Biochemist: Which surface of the target does this nanobody cover?

Structural biologist: One face of a Kazal-like domain-containing protein from Protacanthopterygii, made up of a helix, a short strand and the loops beside them. Every structure and binding change here comes from a computer model's assessment of predicted interfaces, not from measurement.

Biochemist: The target sequence is MFVCILNVVSLYQRQCFPMCYNYQLPGCPFNFEPVCGSNGVTYANECVLCDTIRETRRKILIVKCGPC

The starting nanobody is QVQLVESGGGLVQPRGSLRLSCAASGFTHPIVYMSWYRQAPGKEREMVSTIKISSGYTNYSDSVKGRFTISRDNAKNTVYLHMNSLKPEDTAVYYCNAQTPDPVPWGQGTQVTVSS

Modelled complex:
Amino acid sequence: MFVCILNVVSLYQRQCFPMCYNYQLPGCPFNFEPVCGSNGVTYANECVLCDTIRETRRKILIVKCGPC
Amino acid sequence: QVQLVESGGGLVQPRGSLRLSCAASGFTHPIVYMSWYRQAPGKEREMVSTIKISSGYTNYSDSVKGRFTISRDNAKNTVYLHMNSLKPEDTAVYYCNAQTPDPVPWGQGTQVTVSS
Repeated sequence: MFVCILNVVSLYQRQCFPMCYNYQLPGCPFNFEPVCGSNGVTYANECVLCDTIRETRRKILIVKCGPC
Repeated sequence: QVQLVESGGGLVQPRGSLRLSCAASGFTHPIVYMSWYRQAPGKEREMVSTIKISSGYTNYSDSVKGRFTISRDNAKNTVYLHMNSLKPEDTAVYYCNAQTPDPVPWGQGTQVTVSS
């Protein structure tokens, strides 16, 4: 379950914080529950998005459940 | 320019084996995961296997677990899908994908056909 806030810069764009604290594994599980990142990229699940943040130091929020 | 090129598909008999390759080029950011997907005619594209590039951690769908193996060669920027014990149900176009901070276009895919 994501924690979401309304982006004050864009009234109609919701952005949700991924719950990355719990993803400290060597790799992500194989669940296909896609999320759409604020960077326009579809991630296979929240864990993969969190790994991308961790590995690249890029800040990415969830803008919707499901693929972009 | 970012590119993923799939190869290694072909026509194979049931219980046969194939090795698919996915060569990545033109990436300016680290690739975090590489994945294999497949799409049979009239069906949605489905995820088959993933590998985390930095750690080598692998995962598989239930339908291929124990039969397919994903592996990587970081020096060649390439991942492989070793497919064993192939079934007619595995017939599909196989695509690779890369998870990176920037959008990555799908490649053309490689056709795998398992004859009855």

Numbering runs sequentially along each chain, with no antibody scheme. Each mutant is compared with the template, the best design so far. What does Pro101 to Ala do in the nanobody's CDR3?

Structural biologist: It is predicted to be advantageous, and becomes the template. Alanine keeps the backbone hydrogen bond to the target's Asn39 and still touches Thr56 and Arg58, giving up Thr52. Losing a contact doesn't explain a gain, but removing the proline ring may let the loop settle more comfortably.

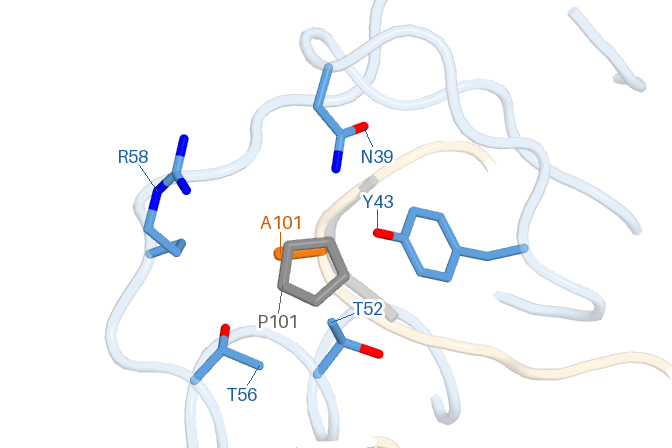
Pro101 to Ala near target Asn39, Thr56 and Arg58, with the old side chain gray, the new one orange and target residues blue. Dashes in these pictures mark polar contacts in a single prediction; the description keeps to bonds found in a majority of the models.

Biochemist: What about Val32 to Leu, in CDR1?

Structural biologist: Predicted binding is far weaker. Valine sits against Asp51, Thr52 and Glu55 on the target's helix. Leucine loses Asp51, while the nanobody's His29 and Pro30 lose their packing and its Ser54 loses a hydrogen bond to target Glu55. The longer side chain probably pushes its neighbours off the helix.

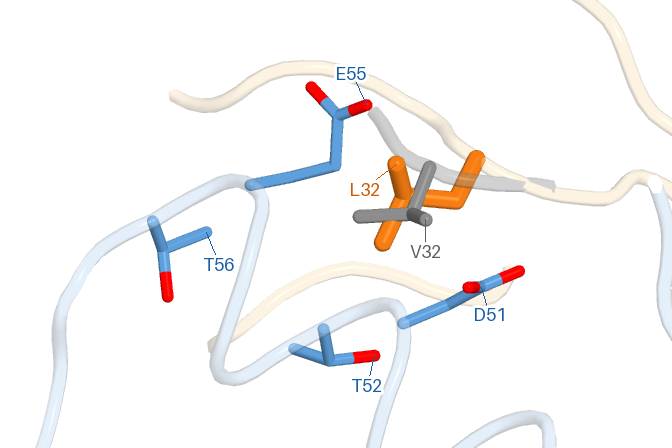
Val32 to Leu beside target Asp51, Thr52 and Glu55.

Biochemist: And Tyr57 to Asp in CDR2, with Asp102 to Glu in CDR3?

Structural biologist: The pair is predicted to be tolerated, with no real change, so the template stays. Tyrosine lies over the target's Pro26 and Gly27, whereas aspartate reaches only Gly27. Either acid at 102 merely grazes target Val41.

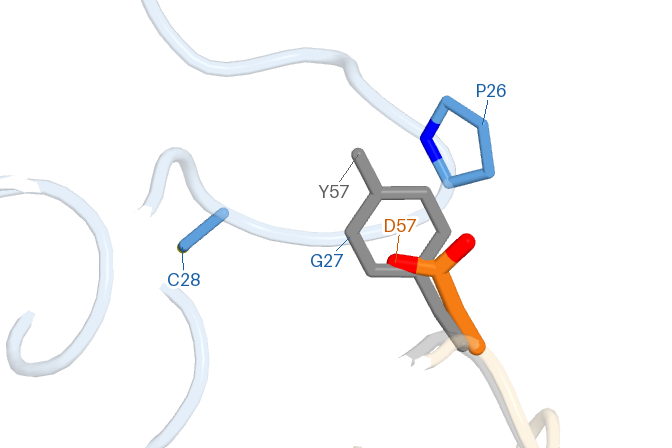
Tyr57 to Asp beside target Pro26, Gly27 and Cys28.

Biochemist: How does Tyr57 to Gln fare alongside Ala101 to Ser?

Structural biologist: That mutant ranks worse. Glutamine hydrogen-bonds to the backbone of the target's Gly27 but leaves Pro26, and serine keeps alanine's contacts. The visible change is at 57, though this pair alone cannot assign the blame.

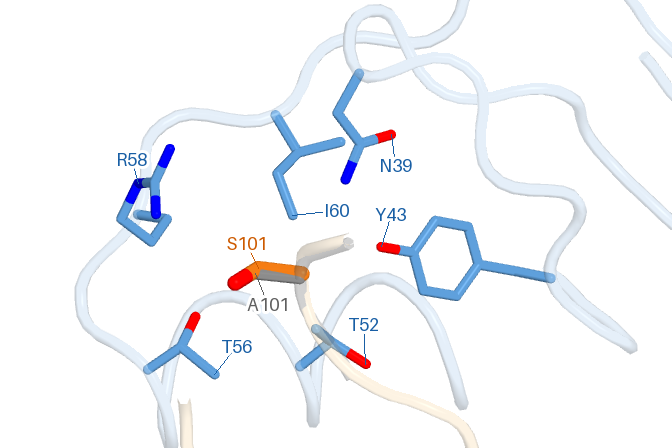
Ala101 to Ser near target Asn39, Thr56 and Arg58.

Biochemist: What happens with Ser55 to Asn and Asn59 to Ile, both in CDR2?

Structural biologist: Predicted affinity is higher, and both enter the template. Asn55 keeps serine's hydrogen bond to the backbone of target Pro26. Ile59 gives up a hydrogen bond to the target's Cys28 backbone but stays against Phe30, a natural partner for a hydrocarbon side chain. The nanobody's Tyr33 now meets that ring too, as its Met47 and Ser61 leave, and its Lys52 gains a bond to the Pro26 backbone.

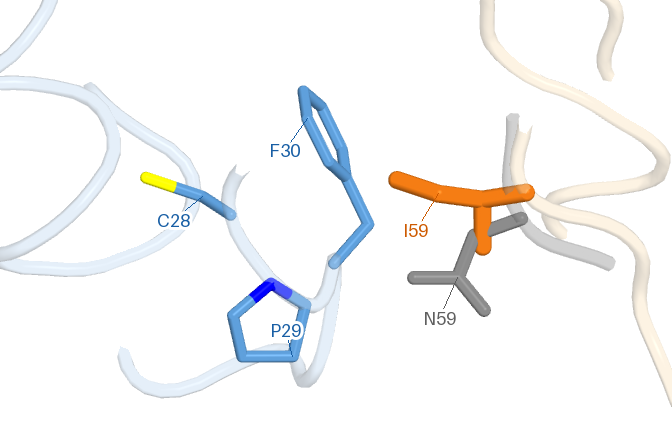
Asn59 to Ile beside target Cys28, Pro29 and Phe30.

Biochemist: And Pro30 to Trp in CDR1, with Lys52 to Asp in CDR2?

Structural biologist: They bring a large predicted loss, and the nanobody cannot be placed reliably. In the template, Pro30 rests on the target's Thr56, and Lys52 forms salt bridges with its Asp51 and Glu55. Aspartate would face like charges, and tryptophan may be too bulky. Either could be responsible.

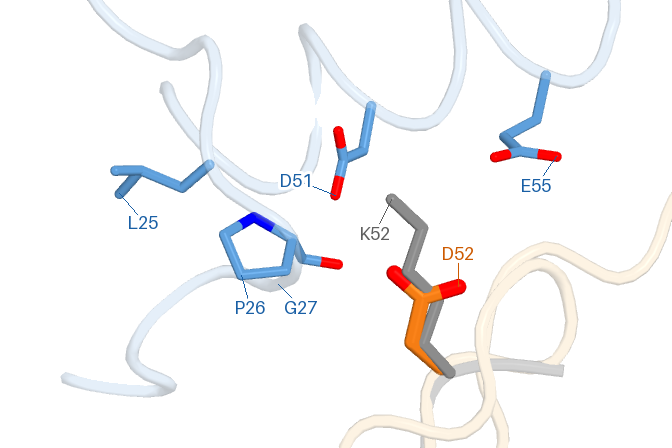
Lys52 to Asp near target Asp51 and Glu55, with the mutant overlaid on the template's pose.

Biochemist: What does Thr100 to Ser do in CDR3?

Structural biologist: It ranks about level with the template and is not kept. The hydrogen bond to the target's Tyr43 comes from the nanobody's backbone, and serine preserves it. Neighbouring contacts shuffle a little, but threonine's methyl group seems dispensable.

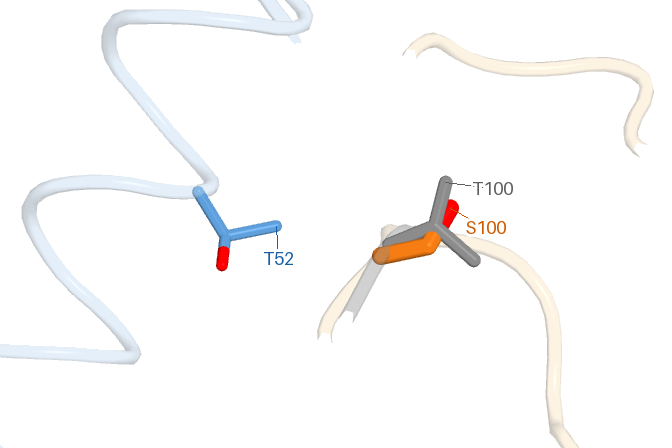
Thr100 to Ser beside target Thr52.

Biochemist: Suppose Tyr57 to Ser is combined with Thr100 to Val.

Structural biologist: That is predicted to be very damaging. Serine only skims the target's Pro26 and Gly27, and Val100 lacks the backbone bond to Tyr43. The nanobody's His29 and Pro30 also come away from target Arg58 and Thr56. The hydroxyl at 100 may help shape the loop, but the two effects cannot be separated.

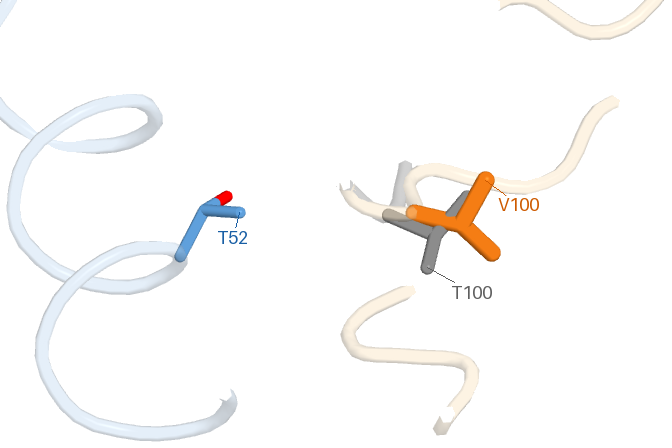
Thr100 to Val beside target Thr52.

Biochemist: How about Tyr33 to Arg in CDR1, with Thr50 to Ala in CDR2?

Structural biologist: Predicted binding is weaker. Tyr33 hydrogen-bonds to the target's Asp51 and Cys28 backbone while nestling against Phe30, Val48 and Asp51. Arginine retains only Val48 and bonds to the target's Pro29 backbone instead; despite its charge, it forms no salt bridge with Asp51. Ala50 also loses threonine's contact with target Phe30, so both may contribute.

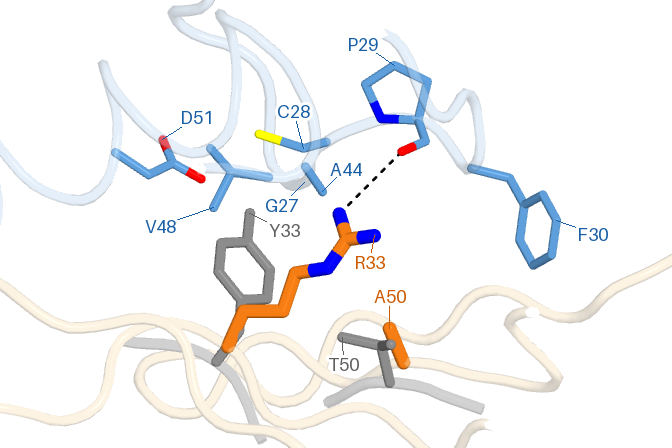
Tyr33 to Arg and Thr50 to Ala near target Phe30, Val48 and Asp51.

Biochemist: And Tyr33 to Arg paired with Ala101 to Arg?

Structural biologist: This ranks far worse, with no dependable binding arrangement to inspect. Beyond the loss of tyrosine, I suspect that a long, positive side chain at 101 fits poorly beside the target's own Arg58.

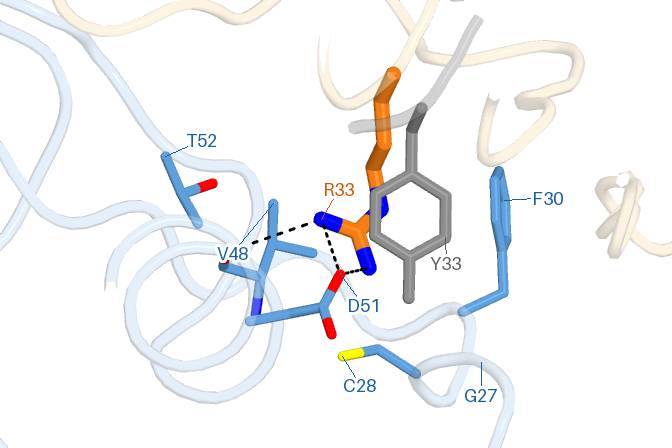
Tyr33 to Arg near target Cys28, Phe30, Val48 and Asp51.

Biochemist: What does Tyr57 to Gln do by itself?

Structural biologist: Predicted affinity is lower. Here glutamine touches the target's Pro26 and hydrogen-bonds to the Gly27 backbone, yet that apparently doesn't replace a flat ring lying across both. This substitution could account for the earlier loss alongside Ser101.

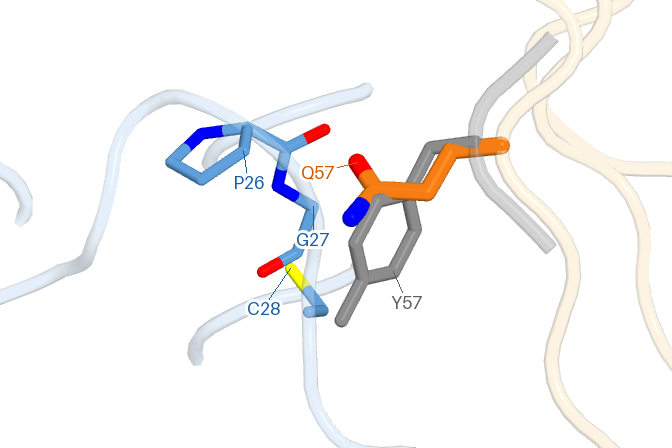
Tyr57 to Gln beside target Pro26, Gly27 and Cys28.

Biochemist: And Tyr33 to Ile alone?

Structural biologist: The predicted loss is large. Isoleucine touches only the target's Val48, giving up Cys28, Phe30 and Asp51, and the nanobody's Lys52 loses its bond to target Pro26. Hydrophobicity alone seems insufficient here: tyrosine offers reach, a broad ring and hydrogen bonding together.

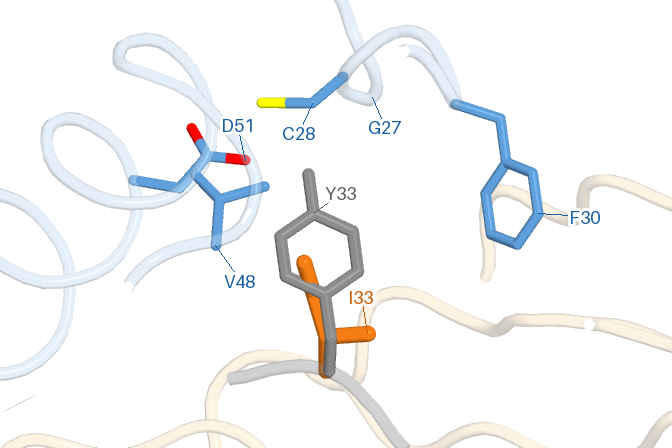
Tyr33 to Ile near target Cys28, Phe30, Val48 and Asp51.

Biochemist: What if Ile59 goes back to Asn, leaving Asn55 in place?

Structural biologist: The reversion ranks worse. The hydrogen bond to the target's Cys28 backbone returns, and the nanobody's Met47 and Ser61 regain target Phe30, but Tyr33 loses it. So isoleucine earns its place in its own right, probably through better nonpolar packing around that ring. Asn55's separate contribution remains unknown.

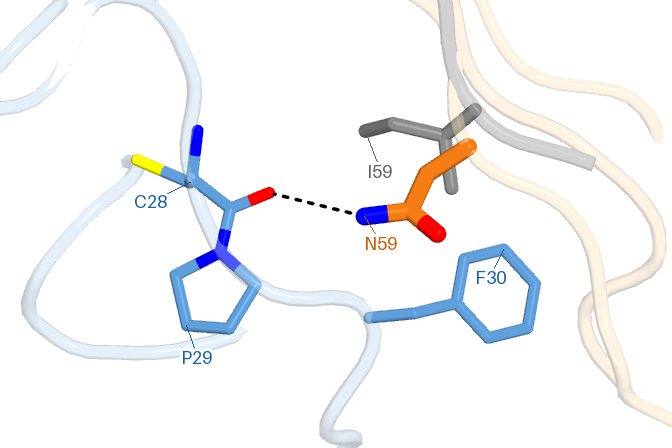
Ile59 to Asn beside target Cys28, Pro29 and Phe30.

Biochemist: How does Tyr57 to Arg compare?

Structural biologist: It is predicted to be damaging. Arginine touches the target's Pro26 but loses Gly27, and finds no salt bridge. Long, flexible side chains may suit this loop poorly. Still, aspartate was tolerated alongside Glu102, so I can't call the ring essential.

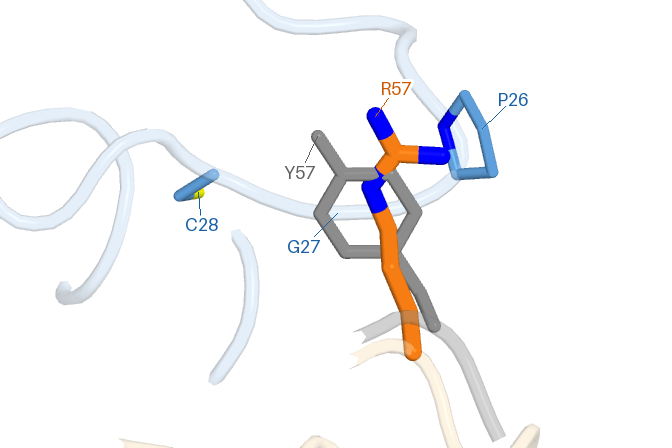
Tyr57 to Arg beside target Pro26, Gly27 and Cys28.

Biochemist: What about Ala101 to Thr with Pro103 to Arg, both in CDR3?

Structural biologist: Predicted affinity is much lower. Threonine keeps the backbone bond to the target's Asn39 but loses Arg58, and arginine only brushes Val41, where proline sat snugly. The nanobody's His29, Pro30 and Val32 lose packing too. Either substitution might disturb CDR3 enough to unseat CDR1.

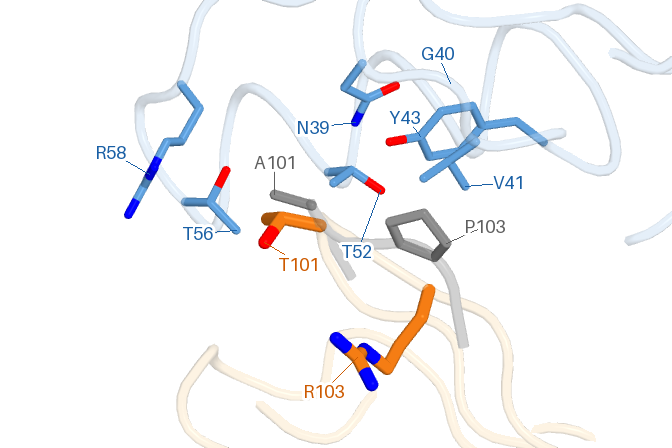
Ala101 to Thr and Pro103 to Arg near target Asn39, Val41, Thr56 and Arg58.

Biochemist: And Val32 to Gly together with Lys52 to His?

Structural biologist: The mutant ranks far worse, and the nanobody shifts on the target. Glycine has no side chain to set against the helix. Histidine, shorter than lysine and mostly neutral, loses the salt bridges to target Asp51 and Glu55. Both holds on the helix go at once, so neither takes sole blame.

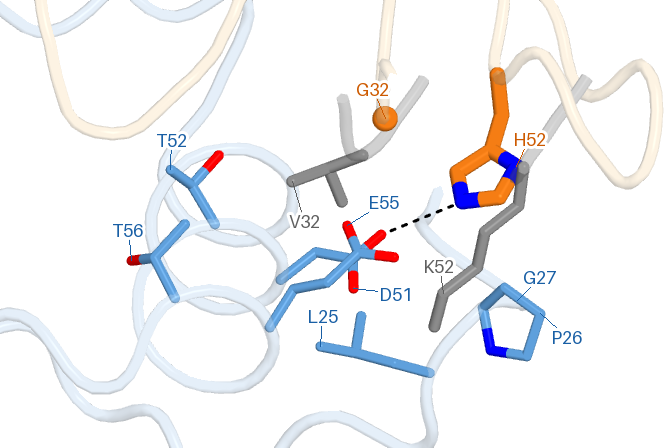
Val32 to Gly and Lys52 to His near target Asp51, Thr52 and Glu55.

Biochemist: What comes of His29 to Phe in CDR1, with Thr100 to Ser?

Structural biologist: Predicted binding is essentially unchanged, and the template stands. Phenylalanine loses histidine's hydrogen bond to the target's Arg58 but lies against both Arg58 and Thr56. Since Ser100 was neutral alone, this looks like an even trade of polar contact for packing.

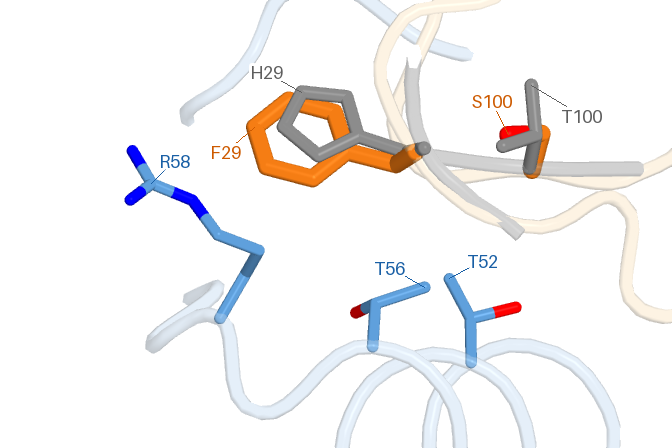
His29 to Phe and Thr100 to Ser near target Thr52, Thr56 and Arg58.

Biochemist: And His29 to Glu, with Gln99 to Val in CDR3?

Structural biologist: They give a predicted gain, and both join the template. Glu29 forms a salt bridge with the target's Arg58, and the nanobody's Asp102 now does too. Gln99 touched only target Val48, whereas valine meets Phe30, Tyr43 and Val48, a largely nonpolar patch. Both changes make chemical sense, but neither is isolated.

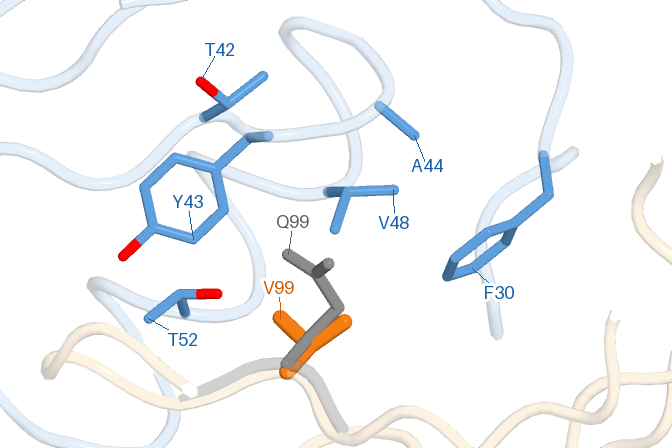
Gln99 to Val among target Phe30, Tyr43 and Val48.

Biochemist: What does Val32 to Arg do?

Structural biologist: Predicted binding is far weaker, and no trustworthy complex emerges. The target's Asp51 and Glu55 might seem to invite a positive charge, but, as with leucine, there is probably too little room against the helix.

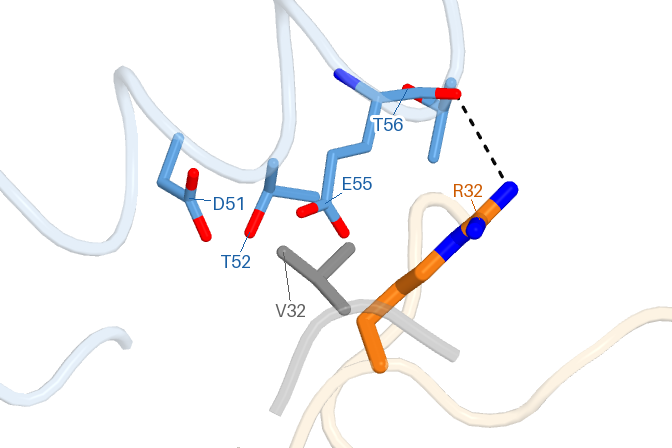
Val32 to Arg beside target Asp51, Thr52 and Glu55.

Biochemist: Which design comes out best overall?

Structural biologist: The one carrying His29 to Glu, Ser55 to Asn, Asn59 to Ile, Gln99 to Val and Pro101 to Ala. It ranks far better than the start, with a confidently predicted interface.

Its sequence is QVQLVESGGGLVQPRGSLRLSCAASGFTEPIVYMSWYRQAPGKEREMVSTIKISNGYTIYSDSVKGRFTISRDNAKNTVYLHMNSLKPEDTAVYYCNAVTADPVPWGQGTQVTVSS

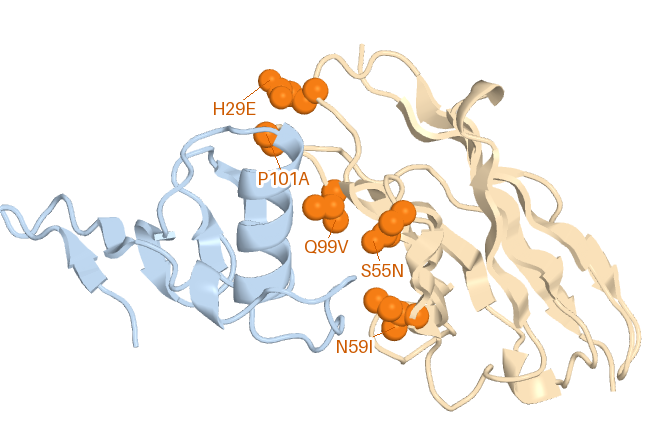
The whole final complex, with the target pale blue, the nanobody pale orange and side chains that differ from the start as orange spheres.

Biochemist: So what does this target want from a binder?

Structural biologist: At the target's helix, the predictions favor a compact valine at nanobody position 32, and Lys52 pairing with target Asp51 and Glu55. Tyr33 links that helix to the target's Cys28 and Phe30. Around target Phe30, Tyr43 and Val48, they favor branched nonpolar side chains: Ile59 and, less certainly, Val99. Target Arg58 appears to welcome acids, here Glu29 and Asp102. Elsewhere on the nanobody, they favor a small alanine at 101, threonine or serine at 100, and tyrosine over glutamine or arginine at 57.

They argue against enlarging Val32 or replacing Tyr33. On evidence from paired substitutions only, they also discourage removing Lys52's charge, shrinking Val32, or putting arginine at 101 or 103. And as positions 57 and 59 show, an extra hydrogen bond need not outweigh good packing in predicted binding.